Nanobody mutations against an acidic patch of OKIT_0875

A leucine, sitting in a loop among aspartates and glutamates, marks a site on the UPF0122 protein OKIT_0875 from Oenococcus. That protein is the target here, and the binder is a nanobody. All structures and all changes in binding come from computation, and none from measurement.

The target sequence: MKLAEKQLSTELLAFYGPLLSDKQQDGLQAFLIDDLSVSEIAENDEISRQAVFDQLKRALDSLQEFESKLHLRENYLARRKIETQLQEKFDPRLLTTLIDLEEK

The starting nanobody: QVQLQESGGGLVQAGGSLRLSCAASGFTVDPYGMGWYRQAPGKEREFVAWIYRTGKTVYADSVKGRFTISRDNAKNTVYLQMNSLKPEDTAVYYCARGRGPSPRSAAYWGQGTQVTVSS

Co-folded model of the target and the binder:
């Protein structure tokens, strides 16, 4: 997986992880965040490498589908762009407070 | 019944070292992910280190290079070697076992051991 694809998938996991099954979340945690290879996950979970690949692909496809319908990441990035412009033009204290609340 | 008992905490000066131990009963440590979390006063419990069933180790950025997690299957024990300790490492340290392989699944906890690092 390319670095850019890994970064995007990690961001989508942060938005949509709770909508995935526990097994899917564990697999993506191991693969995207903890940097385990497909072979290491397969050994750890006592299943074939192909089964790991298929599970990860289904989980990643689900993240993409959630974003295509809910747009949480896209909307977040759009809001942050506008917020950055506002911080440059106005007293940032209230805006920083608003941003902090949204990221909790 | 799964039980975890931490030991090895105490008071140490900055720059010092401590070794925490987590003795397990009711299960063997080698087929599970296990790790360490910590909680400073007034803060949420935070991830410190994890060892996967395969032996792969993962660390929080704040402790990389200073802390080492390991296990001894013969003693059914997981360790956290903490070197170059800083005052910000002061916390109650908890041993954890997962319901699954990754830190996300941490579900069984010890009672904790206090680590205090003085400046």

Numbering runs sequentially along each chain, with no antibody scheme. At the start, the binder's CDR2 loop lays Tyr52 and Lys56 against that leucine, target Leu36, while its CDR3 loop brings Pro101, Ser102 and Arg104 to the helix bearing target Asp22 and Asp26. All mutations are in the binder, and each mutant is compared with the baseline, the best design so far.

Q: Is it harmful or helpful to change tyrosine 52 to arginine, lysine 56 to arginine and arginine 104 to glycine?

A: Harmful, by prediction. The binder gives up a ring that rests on target Ala30, Asp34, Leu36 and Asn44, along with the salt bridges from its Arg104 to target Asp22 and Asp26. The mutant cannot be placed reliably, and no single mutation can take the blame.

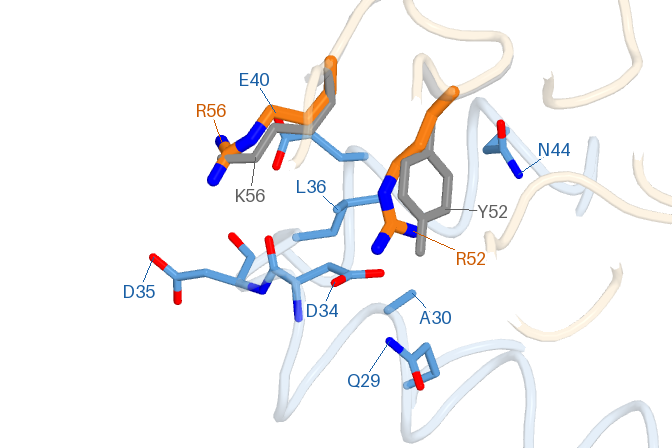
Tyrosine 52 to arginine and lysine 56 to arginine are overlaid on the baseline pose near target Asp34 and Leu36, with old side chains gray, new ones orange and target residues blue. Throughout, dashed lines are the polar contacts of just the one model drawn; a bond that most other predictions lack is treated as absent in the text.

Q: After lysine 56 to arginine alone, does the binder attach better than before?

A: No, it is predicted to attach less well. Binder Lys56 lies against target Leu36. Arginine keeps the positive charge but has a longer reach and a broader tip. With no dependable pose, the contacts cannot say why that matters.

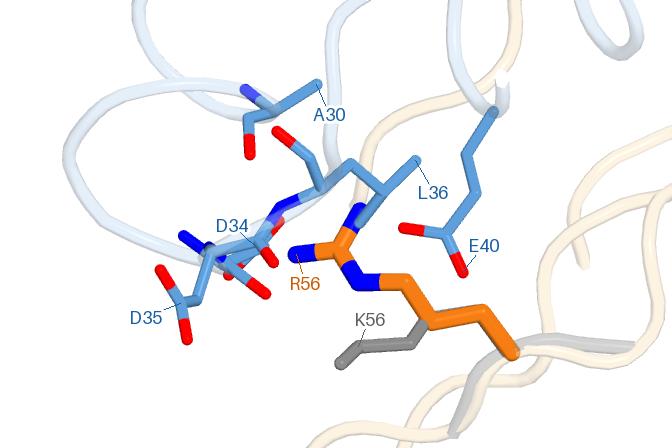
Lysine 56 to arginine is overlaid on the baseline pose near target Leu36 and Glu40.

Q: Does arginine 104 to aspartate help or hurt?

A: It hurts predicted binding. This CDR3 arginine pairs with target Asp22 and Asp26, so the mutation puts a negative charge where it would face other acids. Repulsion is a reasonable inference, although the mutant's placement is uncertain.

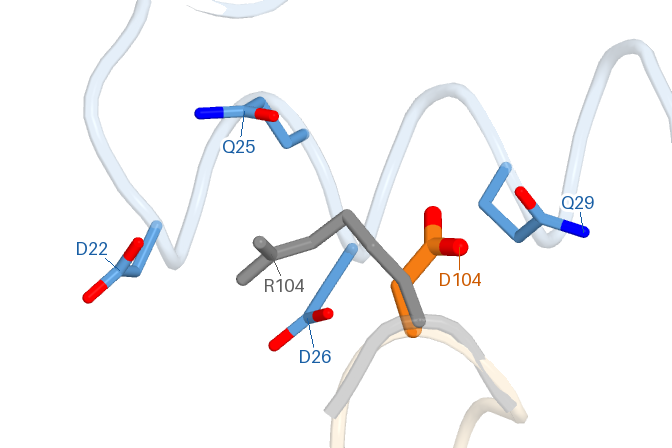
Arginine 104 to aspartate is overlaid on the baseline pose near target Asp22 and Asp26.

Q: If proline 101 to tyrosine is the only difference from the baseline, does binding remain the same?

A: No, it is predicted to increase greatly, and this mutant becomes the baseline. The CDR3 proline touches only target Asp26. Tyrosine also reaches target Ile41, Asn44 and Asp45, hydrogen bonds to the backbone of Gly27, and uses its own backbone to bond with Asp26. Its large ring and its backbone NH, which proline lacks, probably both contribute. Elsewhere, binder Thr54 and Ser102 gain hydrogen bonds, while Arg104 loses its salt bridge to target Asp26 and its bond to the Asp22 backbone.

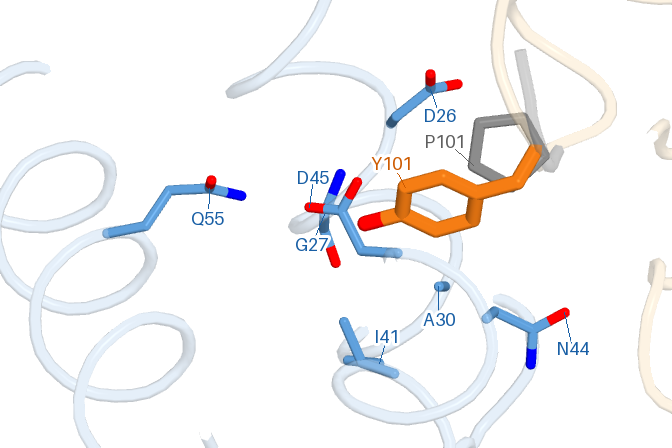
Proline 101 to tyrosine is shown among target Asp26, Gly27, Ile41, Asn44 and Asp45.

Q: Is binding worse or better with tyrosine 52 to arginine, tyrosine 101 to proline and arginine 104 to glycine?

A: Far worse, in the model, and no convincing pose emerges. The binder loses the ring beside target Leu36, the ring beside target Ile41 and the charge facing target Asp22. Their separate costs cannot be read from this mutant.

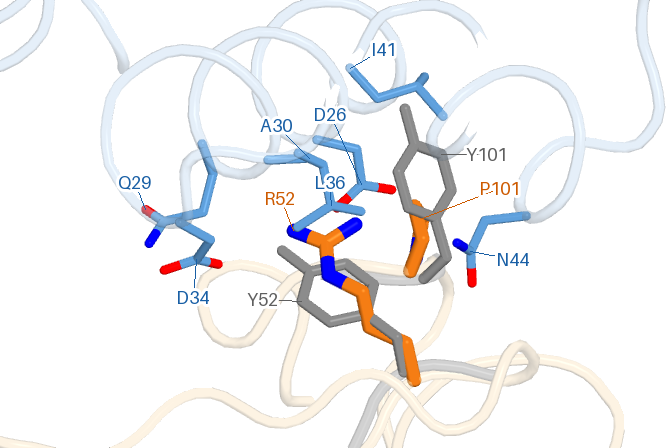
Tyrosine 101 to proline and tyrosine 52 to arginine are overlaid on the baseline pose near target Asp26, Leu36 and Ile41.

Q: With binder Tyr101 in place, is lysine 56 to arginine harmful or helpful?

A: Harmful, the prediction suggests. Arginine keeps lysine's contact with target Leu36 and adds a salt bridge to Glu40 and a hydrogen bond to the Asp34 backbone. These look favorable and do not explain the result. Extra contacts need not make a better design.

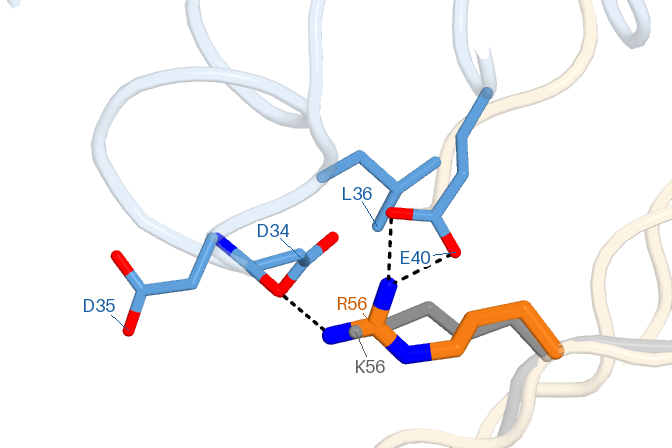
Lysine 56 to arginine is shown beside target Asp34, Leu36 and Glu40.

Q: Does aspartate 30 to serine help or hurt?

A: It hurts computed binding badly. Binder Asp30, in CDR1, has no lasting contact with the target, yet the mutant has no reliable pose. The aspartate may help shape the binder's loops, but the contacts offer no explanation.

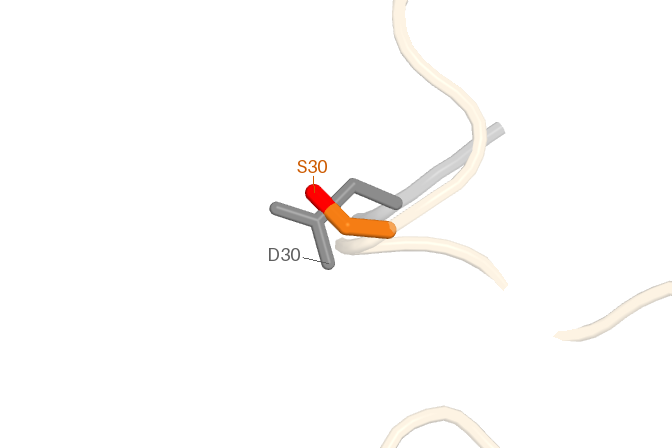
Aspartate 30 to serine is shown with no target residue near enough to draw.

Q: If tyrosine 52 to lysine, tyrosine 101 to alanine and serine 102 to glutamate are the only differences, does binding remain the same?

A: No, it is expected to fall sharply. Both tyrosine rings go, and a serine that hydrogen bonds to target Asp26 becomes an acid that could repel it. The pose is unresolved, and any of these changes may contribute.

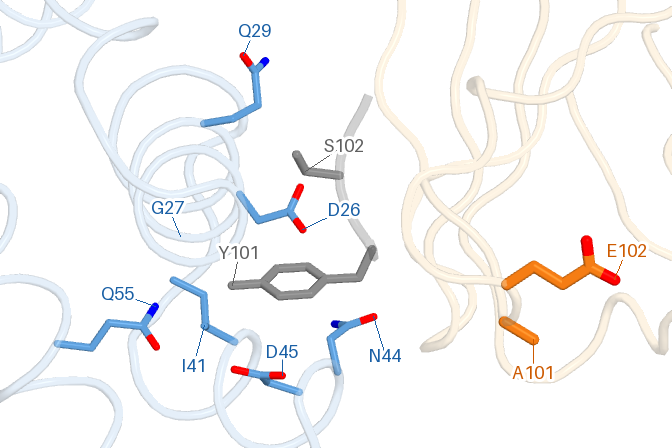
Tyrosine 101 to alanine and serine 102 to glutamate are overlaid on the baseline pose near target Asp26, Gln29 and Ile41.

Q: Is binding worse or better with arginine 104 to tyrosine?

A: Better, by prediction, so Tyr104 joins the baseline. The salt bridge to target Asp22 gives way to a hydrogen bond, and the bond to Gln25 remains. The ring lies along target Asp22 and Asp26 as well as Gln25 and Gln29. Broader packing seems to make up for the lost charge.

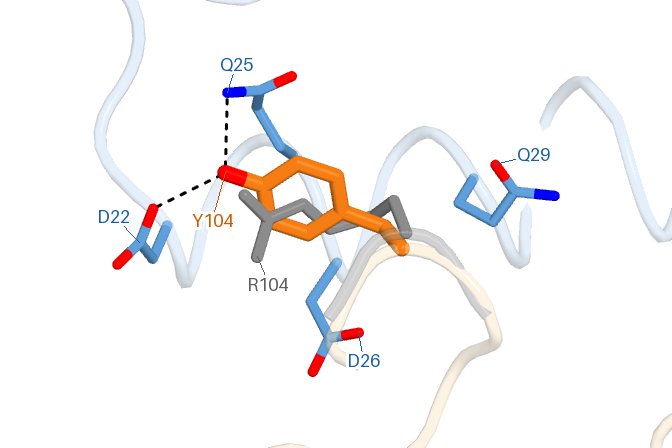
Arginine 104 to tyrosine is shown against target Asp22, Gln25, Asp26 and Gln29.

Q: On this baseline, does the binder attach better after lysine 56 to arginine?

A: No, it is modelled to attach far less well. Here binder Lys56 already forms a salt bridge with target Glu40 while touching Leu36, so arginine may have little to add. The mutant has no trustworthy pose, and the size of the loss is unexplained.

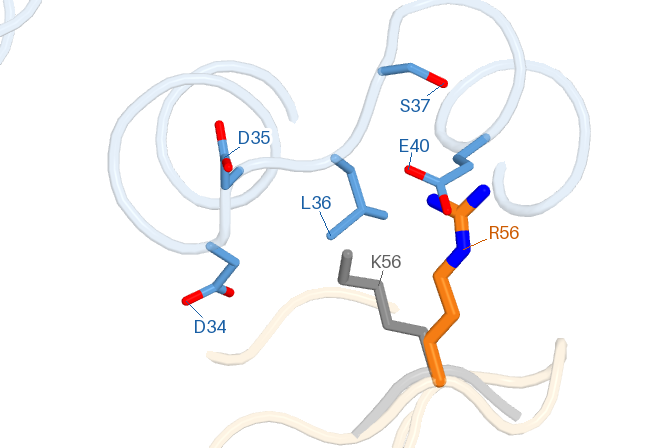
Lysine 56 to arginine is overlaid on the baseline pose near target Asp35, Leu36 and Glu40.

Q: Is it harmful or helpful to combine proline 31 to serine, lysine 56 to arginine and tyrosine 104 to arginine?

A: Helpful, in the prediction, and all three enter the baseline. Binder Arg56 keeps lysine's contacts and adds hydrogen bonds to the backbones of target Asp34 and Asp35. Binder Arg104 restores the salt bridge to target Asp22. The binder's Arg53 gains a bond to the target's Asn44 backbone, and its Ser102 loses one to the Asp26 backbone.

Position 31, in CDR1, has no regular target contact as either residue. Yet Ser31 is all that separates this mutant from the unfavorable one that first pairs Arg56 with Tyr101. That points to a benefit from serine in this setting, perhaps through a less constrained loop.

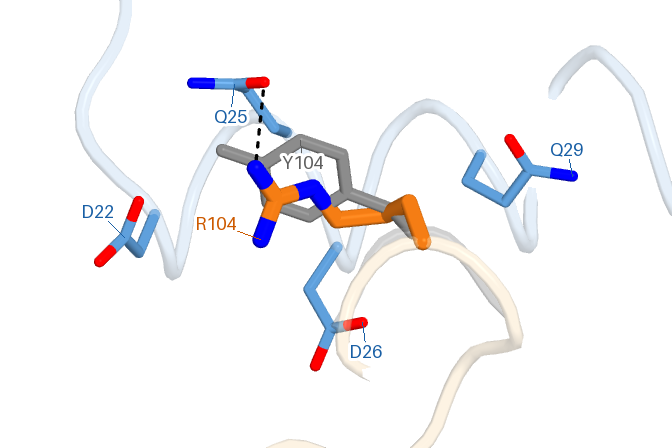
Tyrosine 104 to arginine is shown against target Asp22, Gln25, Asp26 and Gln29.

Q: After arginine 104 to proline, does the binder attach better than before?

A: No, predicted attachment is far weaker, with no settled pose. Arginine and tyrosine can both reach target Asp22 and Gln25 and donate hydrogen bonds. Proline probably fares badly because it is short, donates none and may distort CDR3.

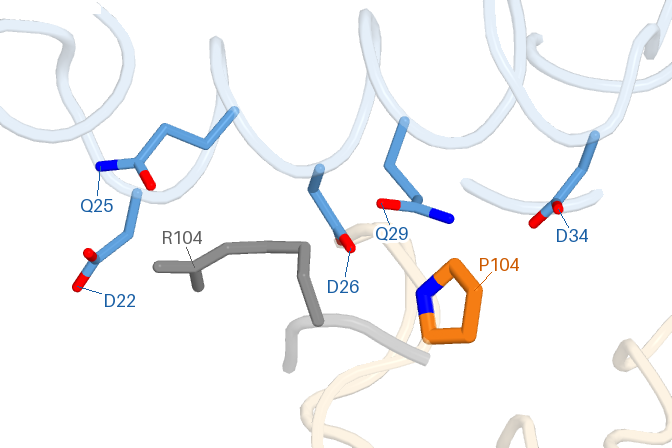
Arginine 104 to proline is overlaid on the baseline pose near target Asp22 and Gln25.

Q: Does tyrosine 52 to histidine help or hurt?

A: It hurts predicted binding greatly. The CDR2 tyrosine covers target Ala30, Leu36 and Asn44 while hydrogen bonding to Asp34. Histidine is aromatic too, but smaller and more polar, and may be unable to do both jobs. Its own contacts cannot be assigned with confidence.

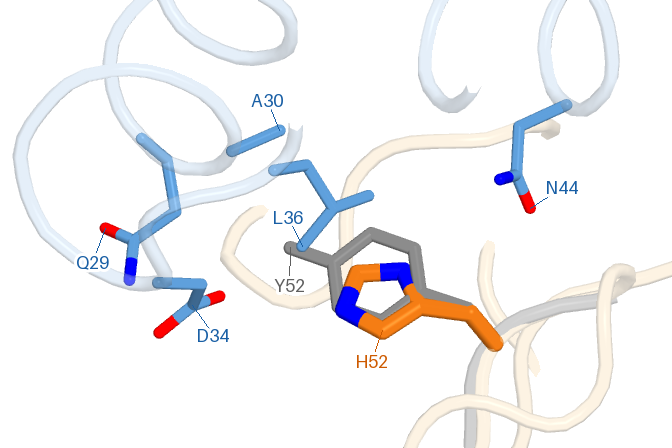
Tyrosine 52 to histidine is overlaid on the baseline pose near target Ala30, Asp34 and Leu36.

Q: If tyrosine 52 to methionine is the only difference, does binding remain the same?

A: No, computed binding drops steeply. Methionine retains only the contact with target Leu36 and loses the hydrogen bond to Asp34. The binder also loses backbone bonds from its Arg53 to target Asn44 and from its Tyr101 to target Asp26. This suggests that Tyr52 helps seat both loops.

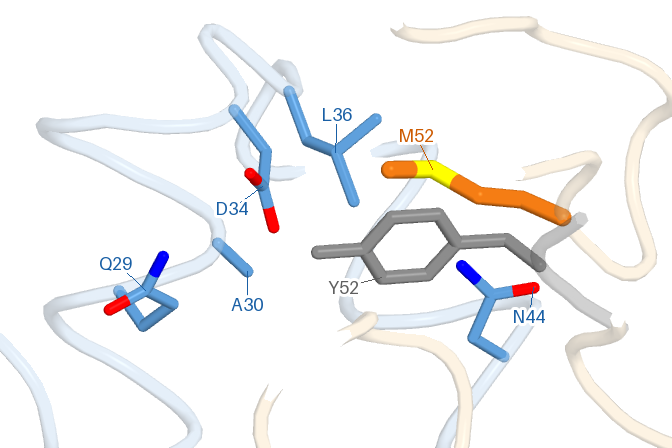
Tyrosine 52 to methionine is shown among target Ala30, Asp34, Leu36 and Asn44.

Q: Is binding worse or better with tyrosine 52 to phenylalanine, tyrosine 101 to alanine and serine 102 to arginine?

A: Far worse, by prediction, and the placement is unclear. Phenylalanine lacks the hydroxyl for target Asp34, alanine is probably too short to reach target Ile41, and arginine may crowd target Asp26 despite its complementary charge. The combination cannot reveal what the hydroxyl alone is worth.

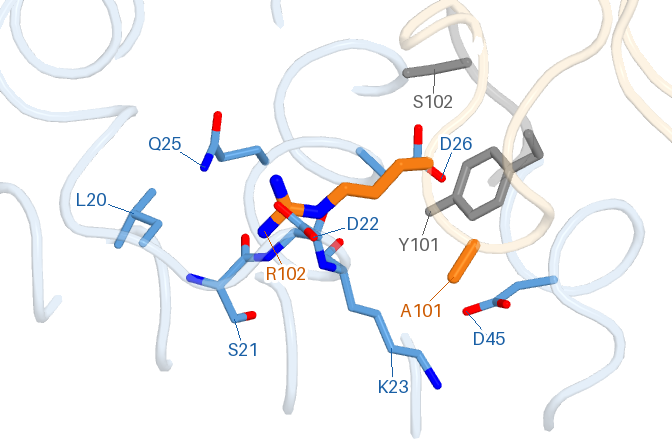
Tyrosine 101 to alanine and serine 102 to arginine are overlaid on the baseline pose near target Asp22, Asp26 and Asp45.

Q: Is tyrosine 101 to glycine harmful or helpful?

A: Harmful, according to the model. Tyrosine spans from target Asp26 to Ile41 and Asp45, whereas glycine merely grazes Asn44. Binder Tyr52 and Thr54 also lose interactions with target Asn44. A regained salt bridge from binder Arg104 to target Asp26 apparently cannot replace the ring.

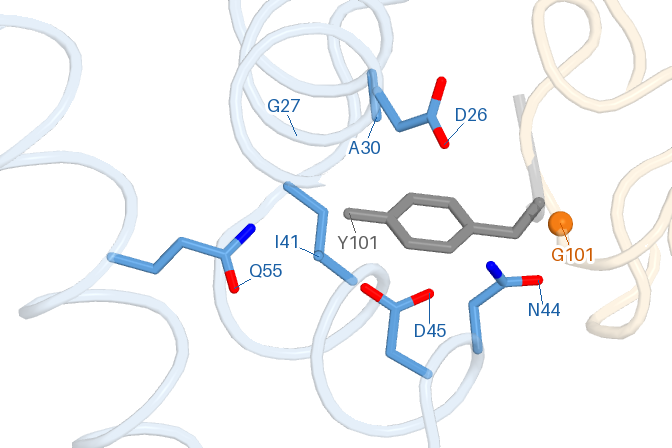
Tyrosine 101 to glycine is shown among target Asp26, Ile41, Asn44 and Asp45.

Q: After proline 103 to leucine, does the binder attach better than before?

A: No, it is expected to attach far less well. This CDR3 proline only brushes target Gln29 and Asp34. With leucine, which meets target Asp26, the binder sits differently. Its Arg104 gains a salt bridge to target Asp34, but its Thr54 and Tyr101 lose hydrogen bonds to target Asn44 and Asp26, respectively. Proline probably matters by holding the loop's shape.

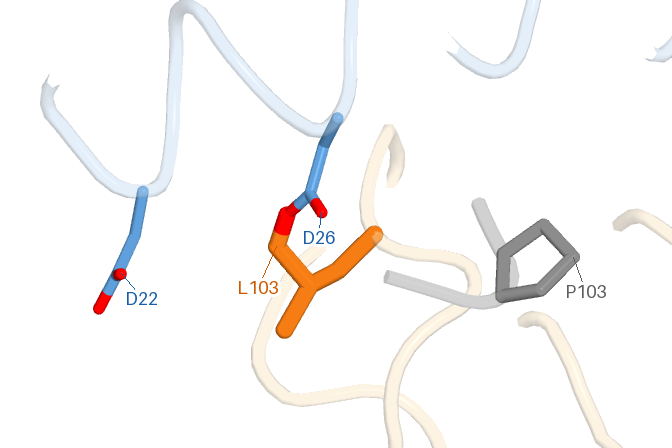
Proline 103 to leucine is shown near target Asp22 and Asp26, with the old binder overlaid on the new pose.

Q: Does serine 102 to isoleucine help or hurt?

A: It hurts modelled binding severely, leaving no credible pose. This CDR3 serine tucks against target Asp26 and Gln29, bonding to Asp26 through both side chain and backbone. Isoleucine has no hydroxyl, and its branched, oily bulk probably fits this polar spot poorly.

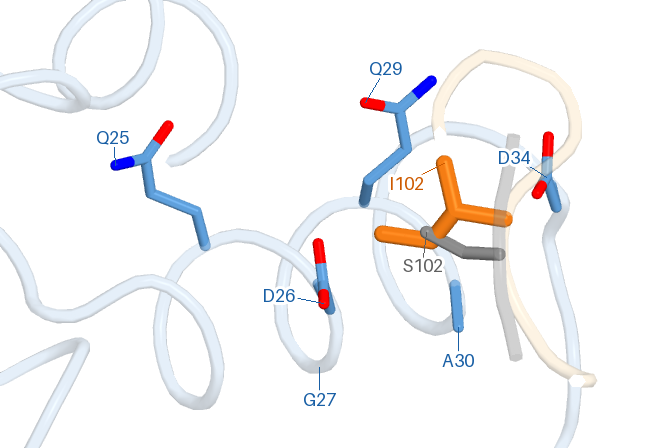
Serine 102 to isoleucine is shown beside target Asp26 and Gln29.

The best design overall carries proline 31 to serine, lysine 56 to arginine and proline 101 to tyrosine. It is predicted to bind far better than the start, with a confidently modelled interface.

Its sequence: QVQLQESGGGLVQAGGSLRLSCAASGFTVDSYGMGWYRQAPGKEREFVAWIYRTGRTVYADSVKGRFTISRDNAKNTVYLQMNSLKPEDTAVYYCARGRGYSPRSAAYWGQGTQVTVSS

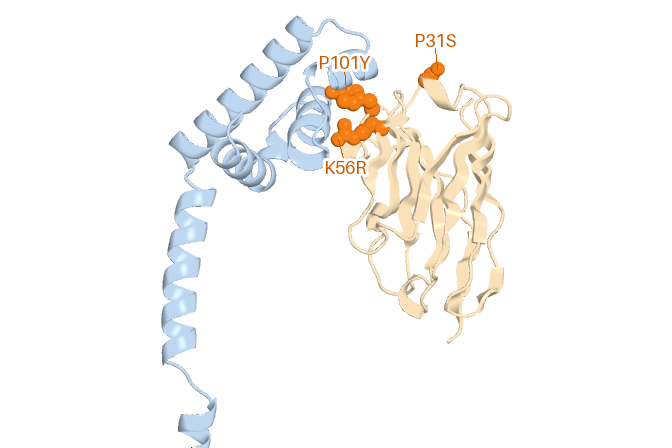
The whole final complex shows the target in pale blue, the binder in pale orange and the side chains that differ from the start as orange spheres.

For this target, the predictions favor an interface built on tyrosines at binder positions 52 and 101, each combining a broad ring with hydrogen bonding. The first covers target Leu36 and bonds to Asp34, and the second spans target Asp26, Ile41 and Asn44. Around them, binder Arg53 and Thr54 hold the target's stretch from Glu43 to Glu46, and binder Val58 rests on target Asp34, though these positions are untested by mutation.

The predictions also favor a small hydrogen bond donor at binder position 102, proline at 103, and a long donor, arginine or tyrosine, at 104. In CDR1 they favor Asp30 and, in the setting tried, Ser31, although neither steadily touches the target. At binder position 56, arginine alone fares worse than lysine and appears in an improved design only alongside Ser31. They argue against replacing either central tyrosine, placing acids opposite target Asp22 and Asp26, putting bulky hydrophobic residues at binder positions 102 and 103, or introducing proline at 104.